Biochemist: Which surface of the target does this nanobody cover?

Structural biologist: It lies along an exposed strand of the protein-export chaperone SecB from Peptostreptococcus, reaching the loop that follows and a neighbouring helix. Every structure and binding effect here is computed rather than measured.

Biochemist: The target sequence is: MESNSILEFRDYKVKGVIFKINENYEGNSVDLDFRMRSRYRFLNDNMNEFLTELNVEIFSNAEEKNYPFTMNLVVEGFFKVNSNNENIINDMVTKNSISILFPYVRSLVSTYTSNSNVNTLILPPINVLKLVEEN

The starting nanobody, numbered sequentially rather than by an antibody scheme, is: QVQLVESGGGLVQPRGSLRLSCAASGFVSSIKLMSWYRQAPGKEREMVSTIFIKSGSANYSDSVKGRFTISRDNAKNTVYLHMNSLKPEDTAVYYCNAIGVDPYPWGQGTQVTVSS

Computed backbone of the complex, before any changes:
């Protein structure tokens, strides 16, 4: 049975993960410091296949800011759009693909933190996070 | 190398006009759409306008419809944002973005300040 969804999530990969515990961390709780940048590219000229890359930084500069760890991760999703409407294509690329990929970011963060003898971090829903764009 | 360079920002009086430019360099034939975004201090970045390079089809946020016009010069690999009837709430750093077969990093942005 073929789904008629406008956006198909075809695959993803983890392009990199850096996780470093702050061995000098003092305390039991901190406010989440989270930054995410997105990058997109089409795989062909008819714009029906594309990649979305999320580059995530959590607790940057942990030693200076007394965070329990620093984490960087890069995930990339492969998507197909079943529409020729250019405005729909743009929305699928710049909005919907991020919403689909973000749970994978959450899963990676929870997995690394739970396996690293720090308090497990489960990221809140993306619409609650304040996204920071950096050049 | 591949990059986007914004220019044309400045200080302008209310109801004034400005034209912003975004020049793409490198191998640019792969670009499919270009967009203008803006970010005011303490606010989230928001889409202003998008243009599809081949078709010329354009889209605008509700806050700028009827006042701003996006256009392209494919020979120069440049997209323009013609801003008319400017208001103090249009004050922001304006960023250009491109999506195509090759990735383009964000540019540095250009400051637009509309005096009160």
């Amino acid at each position: 049975m073929e789904s008629n969804s406008i956006l198909e999530f075809r695959d993803y990969k983890v392009k990199g993960v850096i996780f470093k515990i702050n061995e000098n961390y003092e305390g039991n709780s901190v406010d989440l410091d989270f930054r995410m940048r997105s990058r997109y590219r089409f795989l062909n000229d008819n714009m029906n296949e594309f990649l979305t890359e999320l580059n995530v930084e959590i607790f940057s500069n942990a030693e200076e800011k007394n965070y329990p760890f620093t984490m960087n991760l890069v995930v990339e999703g492969f998507f197909k759009v079943n529409s020729n409407n250019e405005n729909i294509i743009n929305d699928m690329v710049t909005k919907n693909s991020i919403s689909i990929l973000f749970p994978y970011v959450r899963s990676l963060v929870s997995t690394y933190t739970s396996n690293s003898n720090v308090n497990t971090l489960i990221l809140p829903p993306i619409n609650v996070l304040k996204l920071v764009e950096e050049n | 190398q591949v990059q986007l360079v914004e220019s044309g920002g400045g200080l302008v009086q209310p109801r004034g006009s400005l034209r912003l430019s975004c020049a793409a360099s490198g191998f640019v034939s792969s670009i499919k759409l270009m967009s203008w975004y803006r970010q005011a201090p303490g606010k989230e970045r928001e889409m202003v306008s998008t243009i599809f390079i081949k078709s010329g089809s354009a889209n605008y946020s509700d806050s700028v419809k009827g006042r701003f016009t996006i256009s392209r010069d494919n020979a120069k690999n440049t997209v323009y944002l013609h801003m008319n009837s400017l208001k103090p709430e249009d004050t922001a750093v304006y960023y250009c973005n491109a999506i195509g077969v090759d990735p383009y990093p964000w540019g540095q942005g250009t400051q637009v300040t509309v005096s009160s």

The first step pairs N59Y in CDR2 with I99F in CDR3. What happens?

Structural biologist: A large predicted loss. Binder I99 rests against target Y40 and F42, while binder N59 only grazes target N87. Phenylalanine may crowd those aromatic rings, but the variant has no reliable placement, so its contacts are unknown.

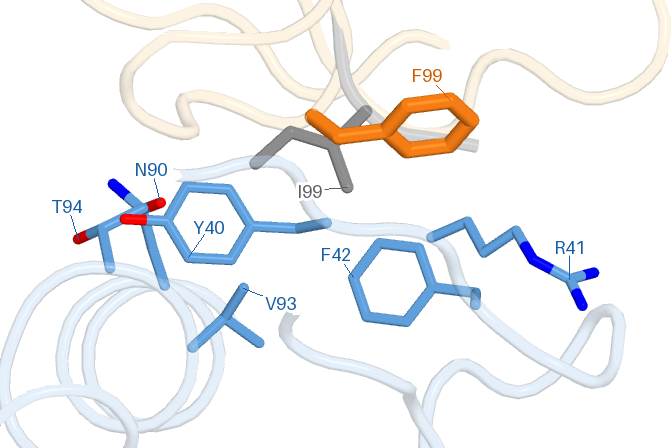
I99F overlaid on the earlier pose, with the old side chain gray, the new one orange and target residues, including Y40 and F42, blue. Throughout, dashed lines are the polar contacts of just the one model drawn; the discussion ignores those that don't recur across predictions.

Biochemist: What about S55H in CDR2 with I99E?

Structural biologist: It scores far below the start, with no dependable pose. Binder S55 originally hydrogen-bonds to target E86 on the helix. Histidine may not reproduce that bond, and glutamate brings charge to a hydrophobic contact; either could be responsible.

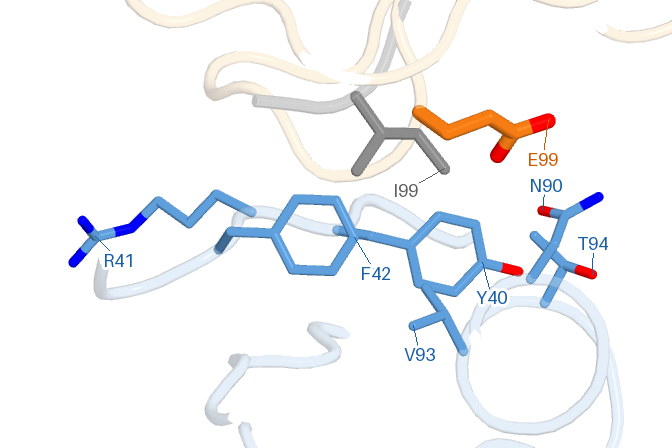
I99E overlaid on the earlier pose near target Y40, F42 and V93.

Biochemist: And F52S in CDR2 with I99K?

Structural biologist: This is predicted to diminish binding sharply. Binder F52 lies against target M47, E86 and N90, a span serine is probably too small to cover, and lysine would be costly to bury at 99. Both are inferences, since the complex is uncertain.

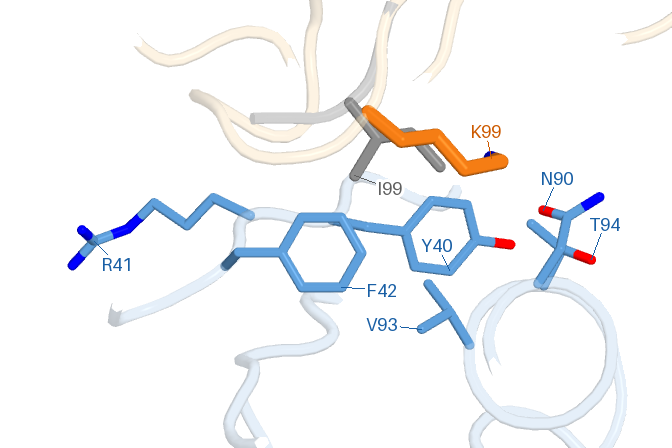
I99K overlaid on the earlier pose beside target Y40 and F42.

Biochemist: How does K32R in CDR1 fare with I99V?

Structural biologist: Another large predicted loss, without a settled pose. Binder K32 forms a salt bridge with target D45 and leans on target F42 and M47. Arginine keeps the charge and valine stays hydrophobic, which suggests that shape matters at one or both positions.

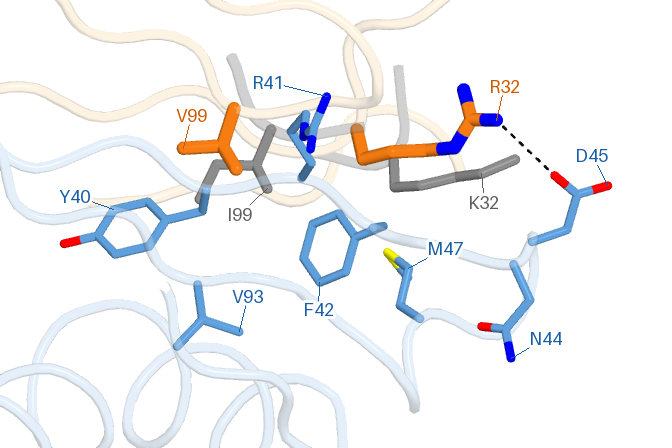
K32R and I99V with target Y40, F42, D45 and M47.

Biochemist: What does K32T do alone?

Structural biologist: It scores far below the start and cannot be placed reliably. Short, neutral threonine presumably gives up both the salt bridge and the packing supplied by lysine's long hydrocarbon stem.

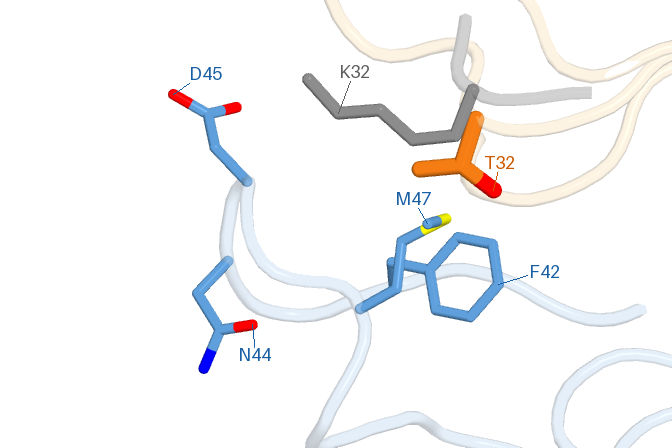
K32T overlaid on the earlier pose near target F42, D45 and M47.

Biochemist: And K32N?

Structural biologist: A predicted loss, though milder. Asparagine also lacks the charge to pair with target D45. With no trustworthy pose for either variant, the contacts don't explain why it costs less than threonine.

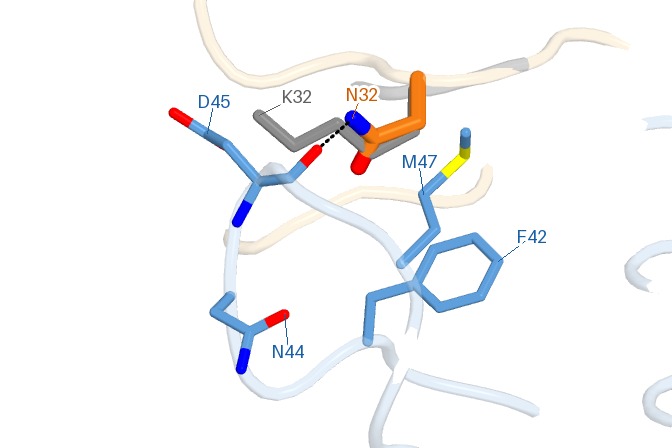
K32N beside target F42, D45 and M47.

Biochemist: The next step combines L33F in CDR1 with S55Y.

Structural biologist: The pair is predicted to diminish binding greatly, leaving the arrangement unclear. Binder L33 originally touches target F42, and binder S55 bonds to target E86. Both swaps add aromatic bulk where there may be little room.

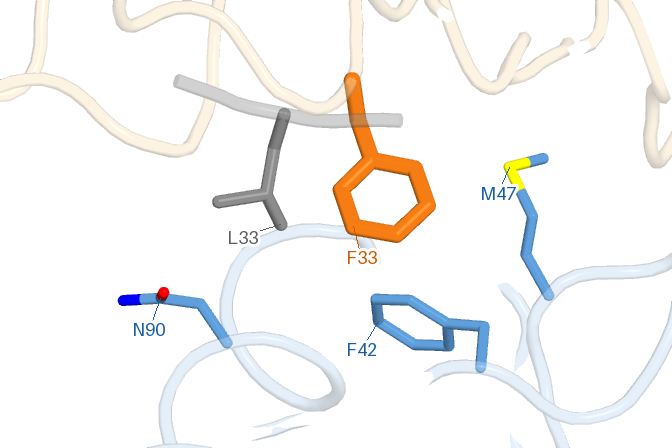
L33F with target F42, M47 and N90.

Biochemist: What about F52Y by itself?

Structural biologist: It scores far below the start. The only addition is a hydroxyl on the ring that meets target M47, E86 and N90. That group might clash or be buried without a partner, but there is no firm pose to check.

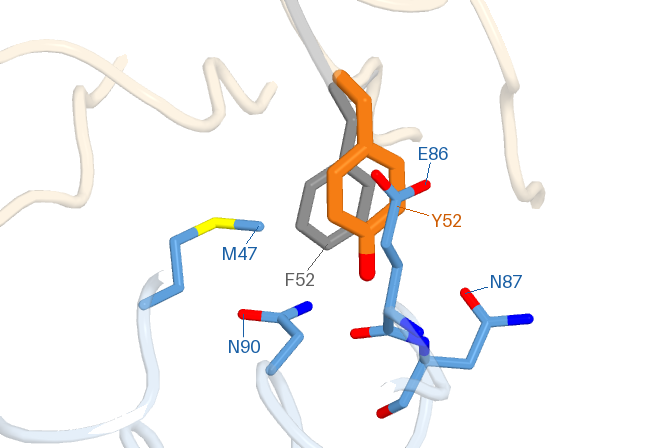
F52Y overlaid on the earlier pose beside target M47, E86 and N90.

Biochemist: And S55N with I99Y?

Structural biologist: The predicted loss is large, and the placement doubtful. Asparagine can donate a hydrogen bond, though perhaps not in serine's geometry, while tyrosine may be too big for isoleucine's place against target Y40 and F42.

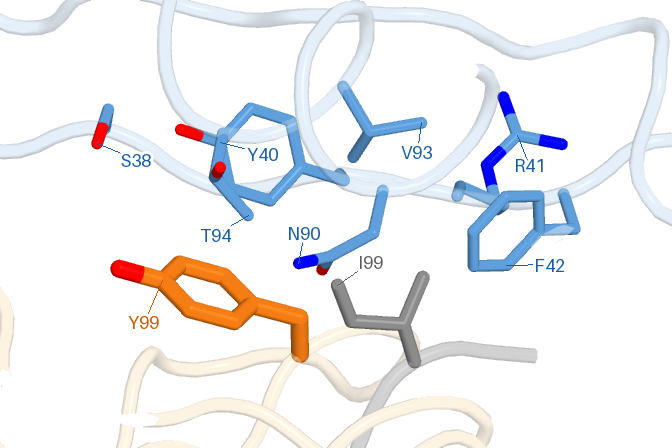
I99Y among target Y40, F42, V93 and T94.

Biochemist: How about T50S in CDR2 with I99L?

Structural biologist: That also scores far below the start, with no convincing complex. Binder T50 only brushes target N90. Leucine matches isoleucine's size but branches differently, so it may fit poorly, although losing threonine's methyl could also unsettle the nanobody itself.

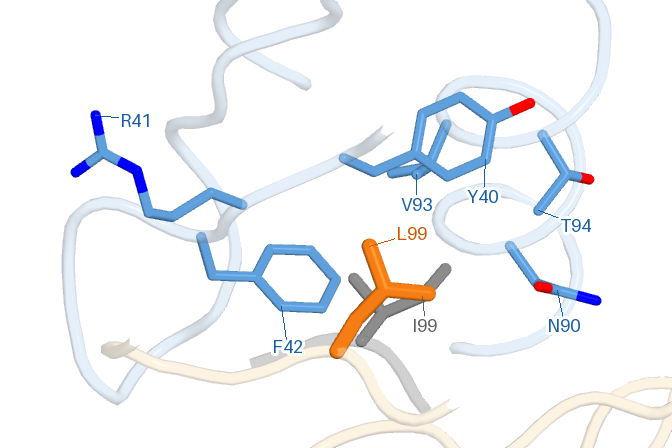
I99L near target Y40, F42 and N90.

Biochemist: What comes of S57N in CDR2 with G100I in CDR3?

Structural biologist: They are predicted to diminish binding, so the start remains the best design so far. Binder S57 hardly reaches target E86, whereas binder G100 makes a backbone-to-backbone hydrogen bond with target F42. A branched side chain could obstruct that close approach, but the swaps are not separated and the new contacts are unresolved.

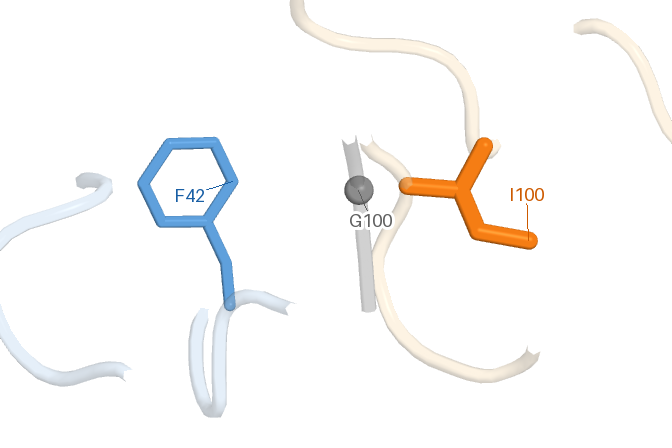
G100I beside target F42.

Biochemist: What does V101L in CDR3 do?

Structural biologist: It gives a large predicted gain and becomes the best design so far. Valine only skims target R41, F42, N44 and D45; leucine settles against target F42 and N44. Its extra reach probably turns a loose contact into real packing where the strand runs into the loop. Elsewhere, binder framework residue W106 now meets target E133.

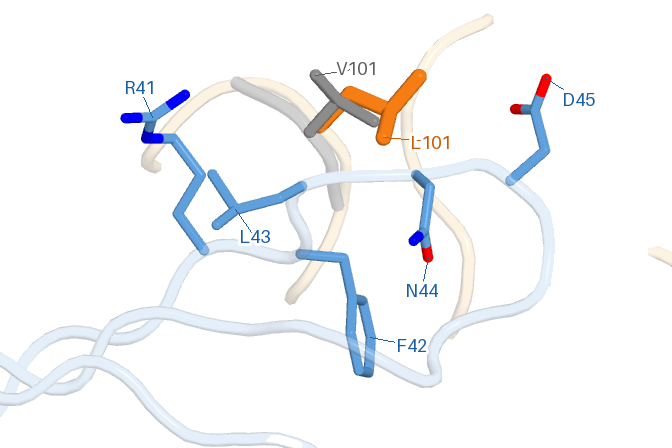
V101L with target R41, F42, N44 and D45.

Biochemist: With L101 carried forward, what about F52H and G100A?

Structural biologist: The variant scores far below the best design so far and lacks a credible pose. Binder F52 here contacts target M47 and E86, and histidine is smaller and more polar. Alanine may separately disturb the backbone bond to target F42, since it allows fewer conformations than glycine.

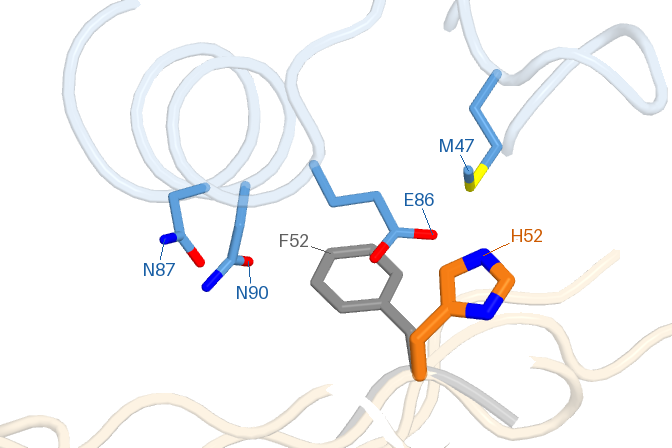
F52H overlaid on the earlier pose near target M47, E86 and N90.

Biochemist: And I99W alone?

Structural biologist: It is predicted to diminish binding severely, and no clear placement emerges. This isolates position 99: tryptophan is probably too bulky to sit against target Y40 and F42 as isoleucine does.

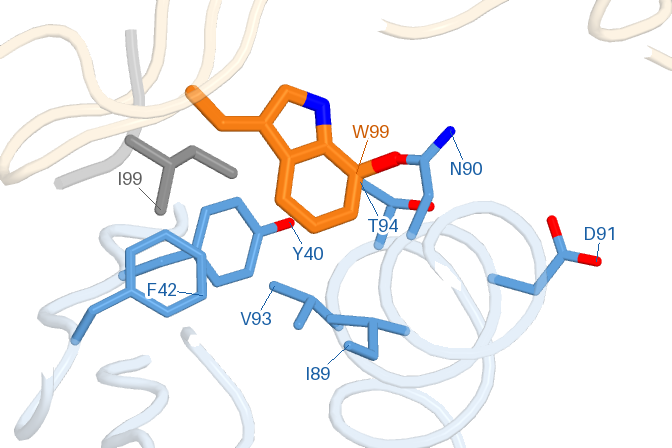
I99W among target Y40, F42, N90 and V93.

Biochemist: The next step makes P103Y and P105D, both in CDR3.

Structural biologist: Together they are predicted to boost binding strongly, and both are kept. Binder P103 touches target R41, while tyrosine there spreads over target R39, Y40, R41 and E53 and hydrogen-bonds to target E76. Binder P105 scarcely meets target R39, but aspartate forms a salt bridge with it. Both seem suited to this charged face of the sheet, and neither can take sole credit.

Elsewhere, binder S57 gains a hydrogen bond to target E86, binder R45 loses its contacts with target E133, and binder F52 leaves target M47.

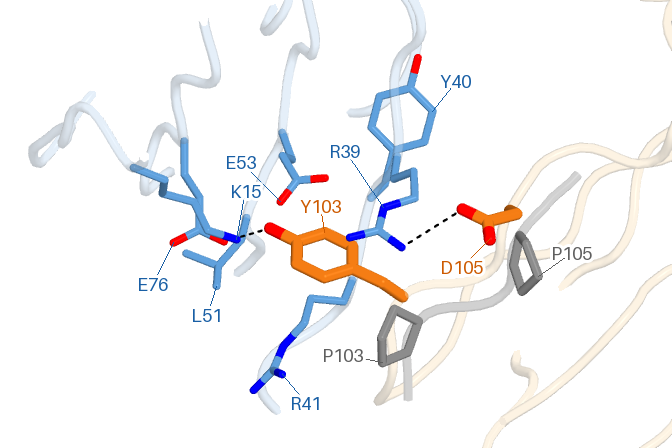
P103Y and P105D with target R39, R41, E53 and E76.

Biochemist: On that background, what about S57N with N97L in CDR3?

Structural biologist: It scores above the best design so far and replaces it. Binder N97 has no steady target contact, but leucine rests on target Y40. Asparagine at binder position 57 keeps the hydrogen bond to target E86, and binder L101 gains a backbone hydrogen bond to target R41. The added hydrophobic packing is a plausible cause, though no variant isolates it.

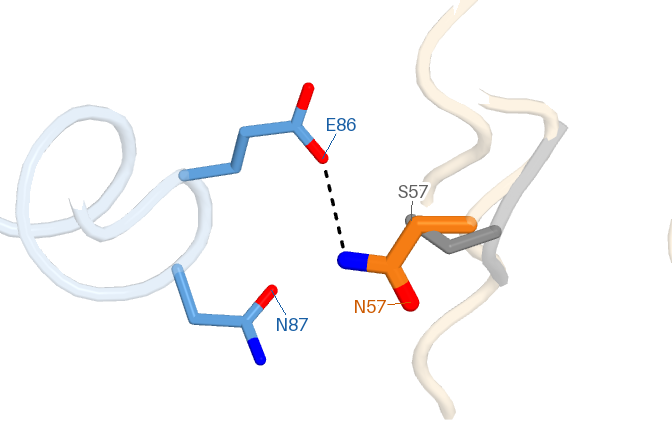
S57N beside target E86 and N87.

Biochemist: Which design is best overall?

Structural biologist: The one carrying S57N, N97L, V101L, P103Y and P105D. It scores far above the start, and its interface is predicted with confidence.

Its sequence is: QVQLVESGGGLVQPRGSLRLSCAASGFVSSIKLMSWYRQAPGKEREMVSTIFIKSGNANYSDSVKGRFTISRDNAKNTVYLHMNSLKPEDTAVYYCLAIGLDYYDWGQGTQVTVSS

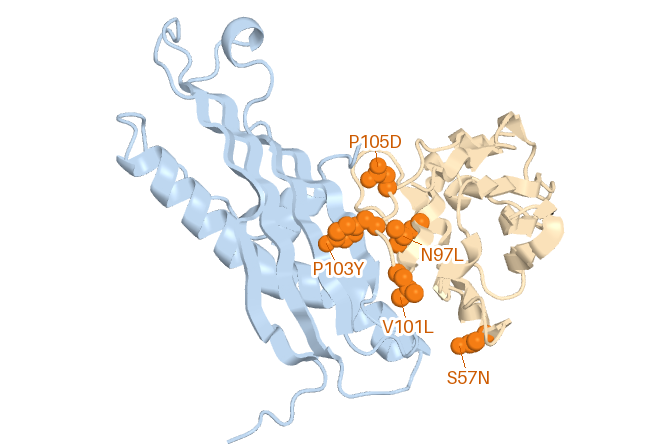
The whole final complex, with the target pale blue, the binder pale orange and side chains that differ from the start as orange spheres.

Biochemist: So what does this target want from a binder?

Structural biologist: The predictions favor aliphatic side chains around target Y40 and F42, supplied by binder L33, L97, I99 and L101, with G100 bonding to the strand's backbone. Around that core they favor matched polar partners: binder K32 for target D45, binder Y103 for target E76 and binder D105 for target R39. On the helix, target E86 takes packing from binder F52 and hydrogen bonds from binder S55 and N57.

They disfavor short neutral residues at binder position 32, tyrosine at 52 and tryptophan at 99. Every other replacement tried at those positions, and each at 33, 55 and 100, also comes with a predicted loss, though only in paired swaps. The favored approach is to preserve those established contacts and extend CDR3 side chains that fall short of the target.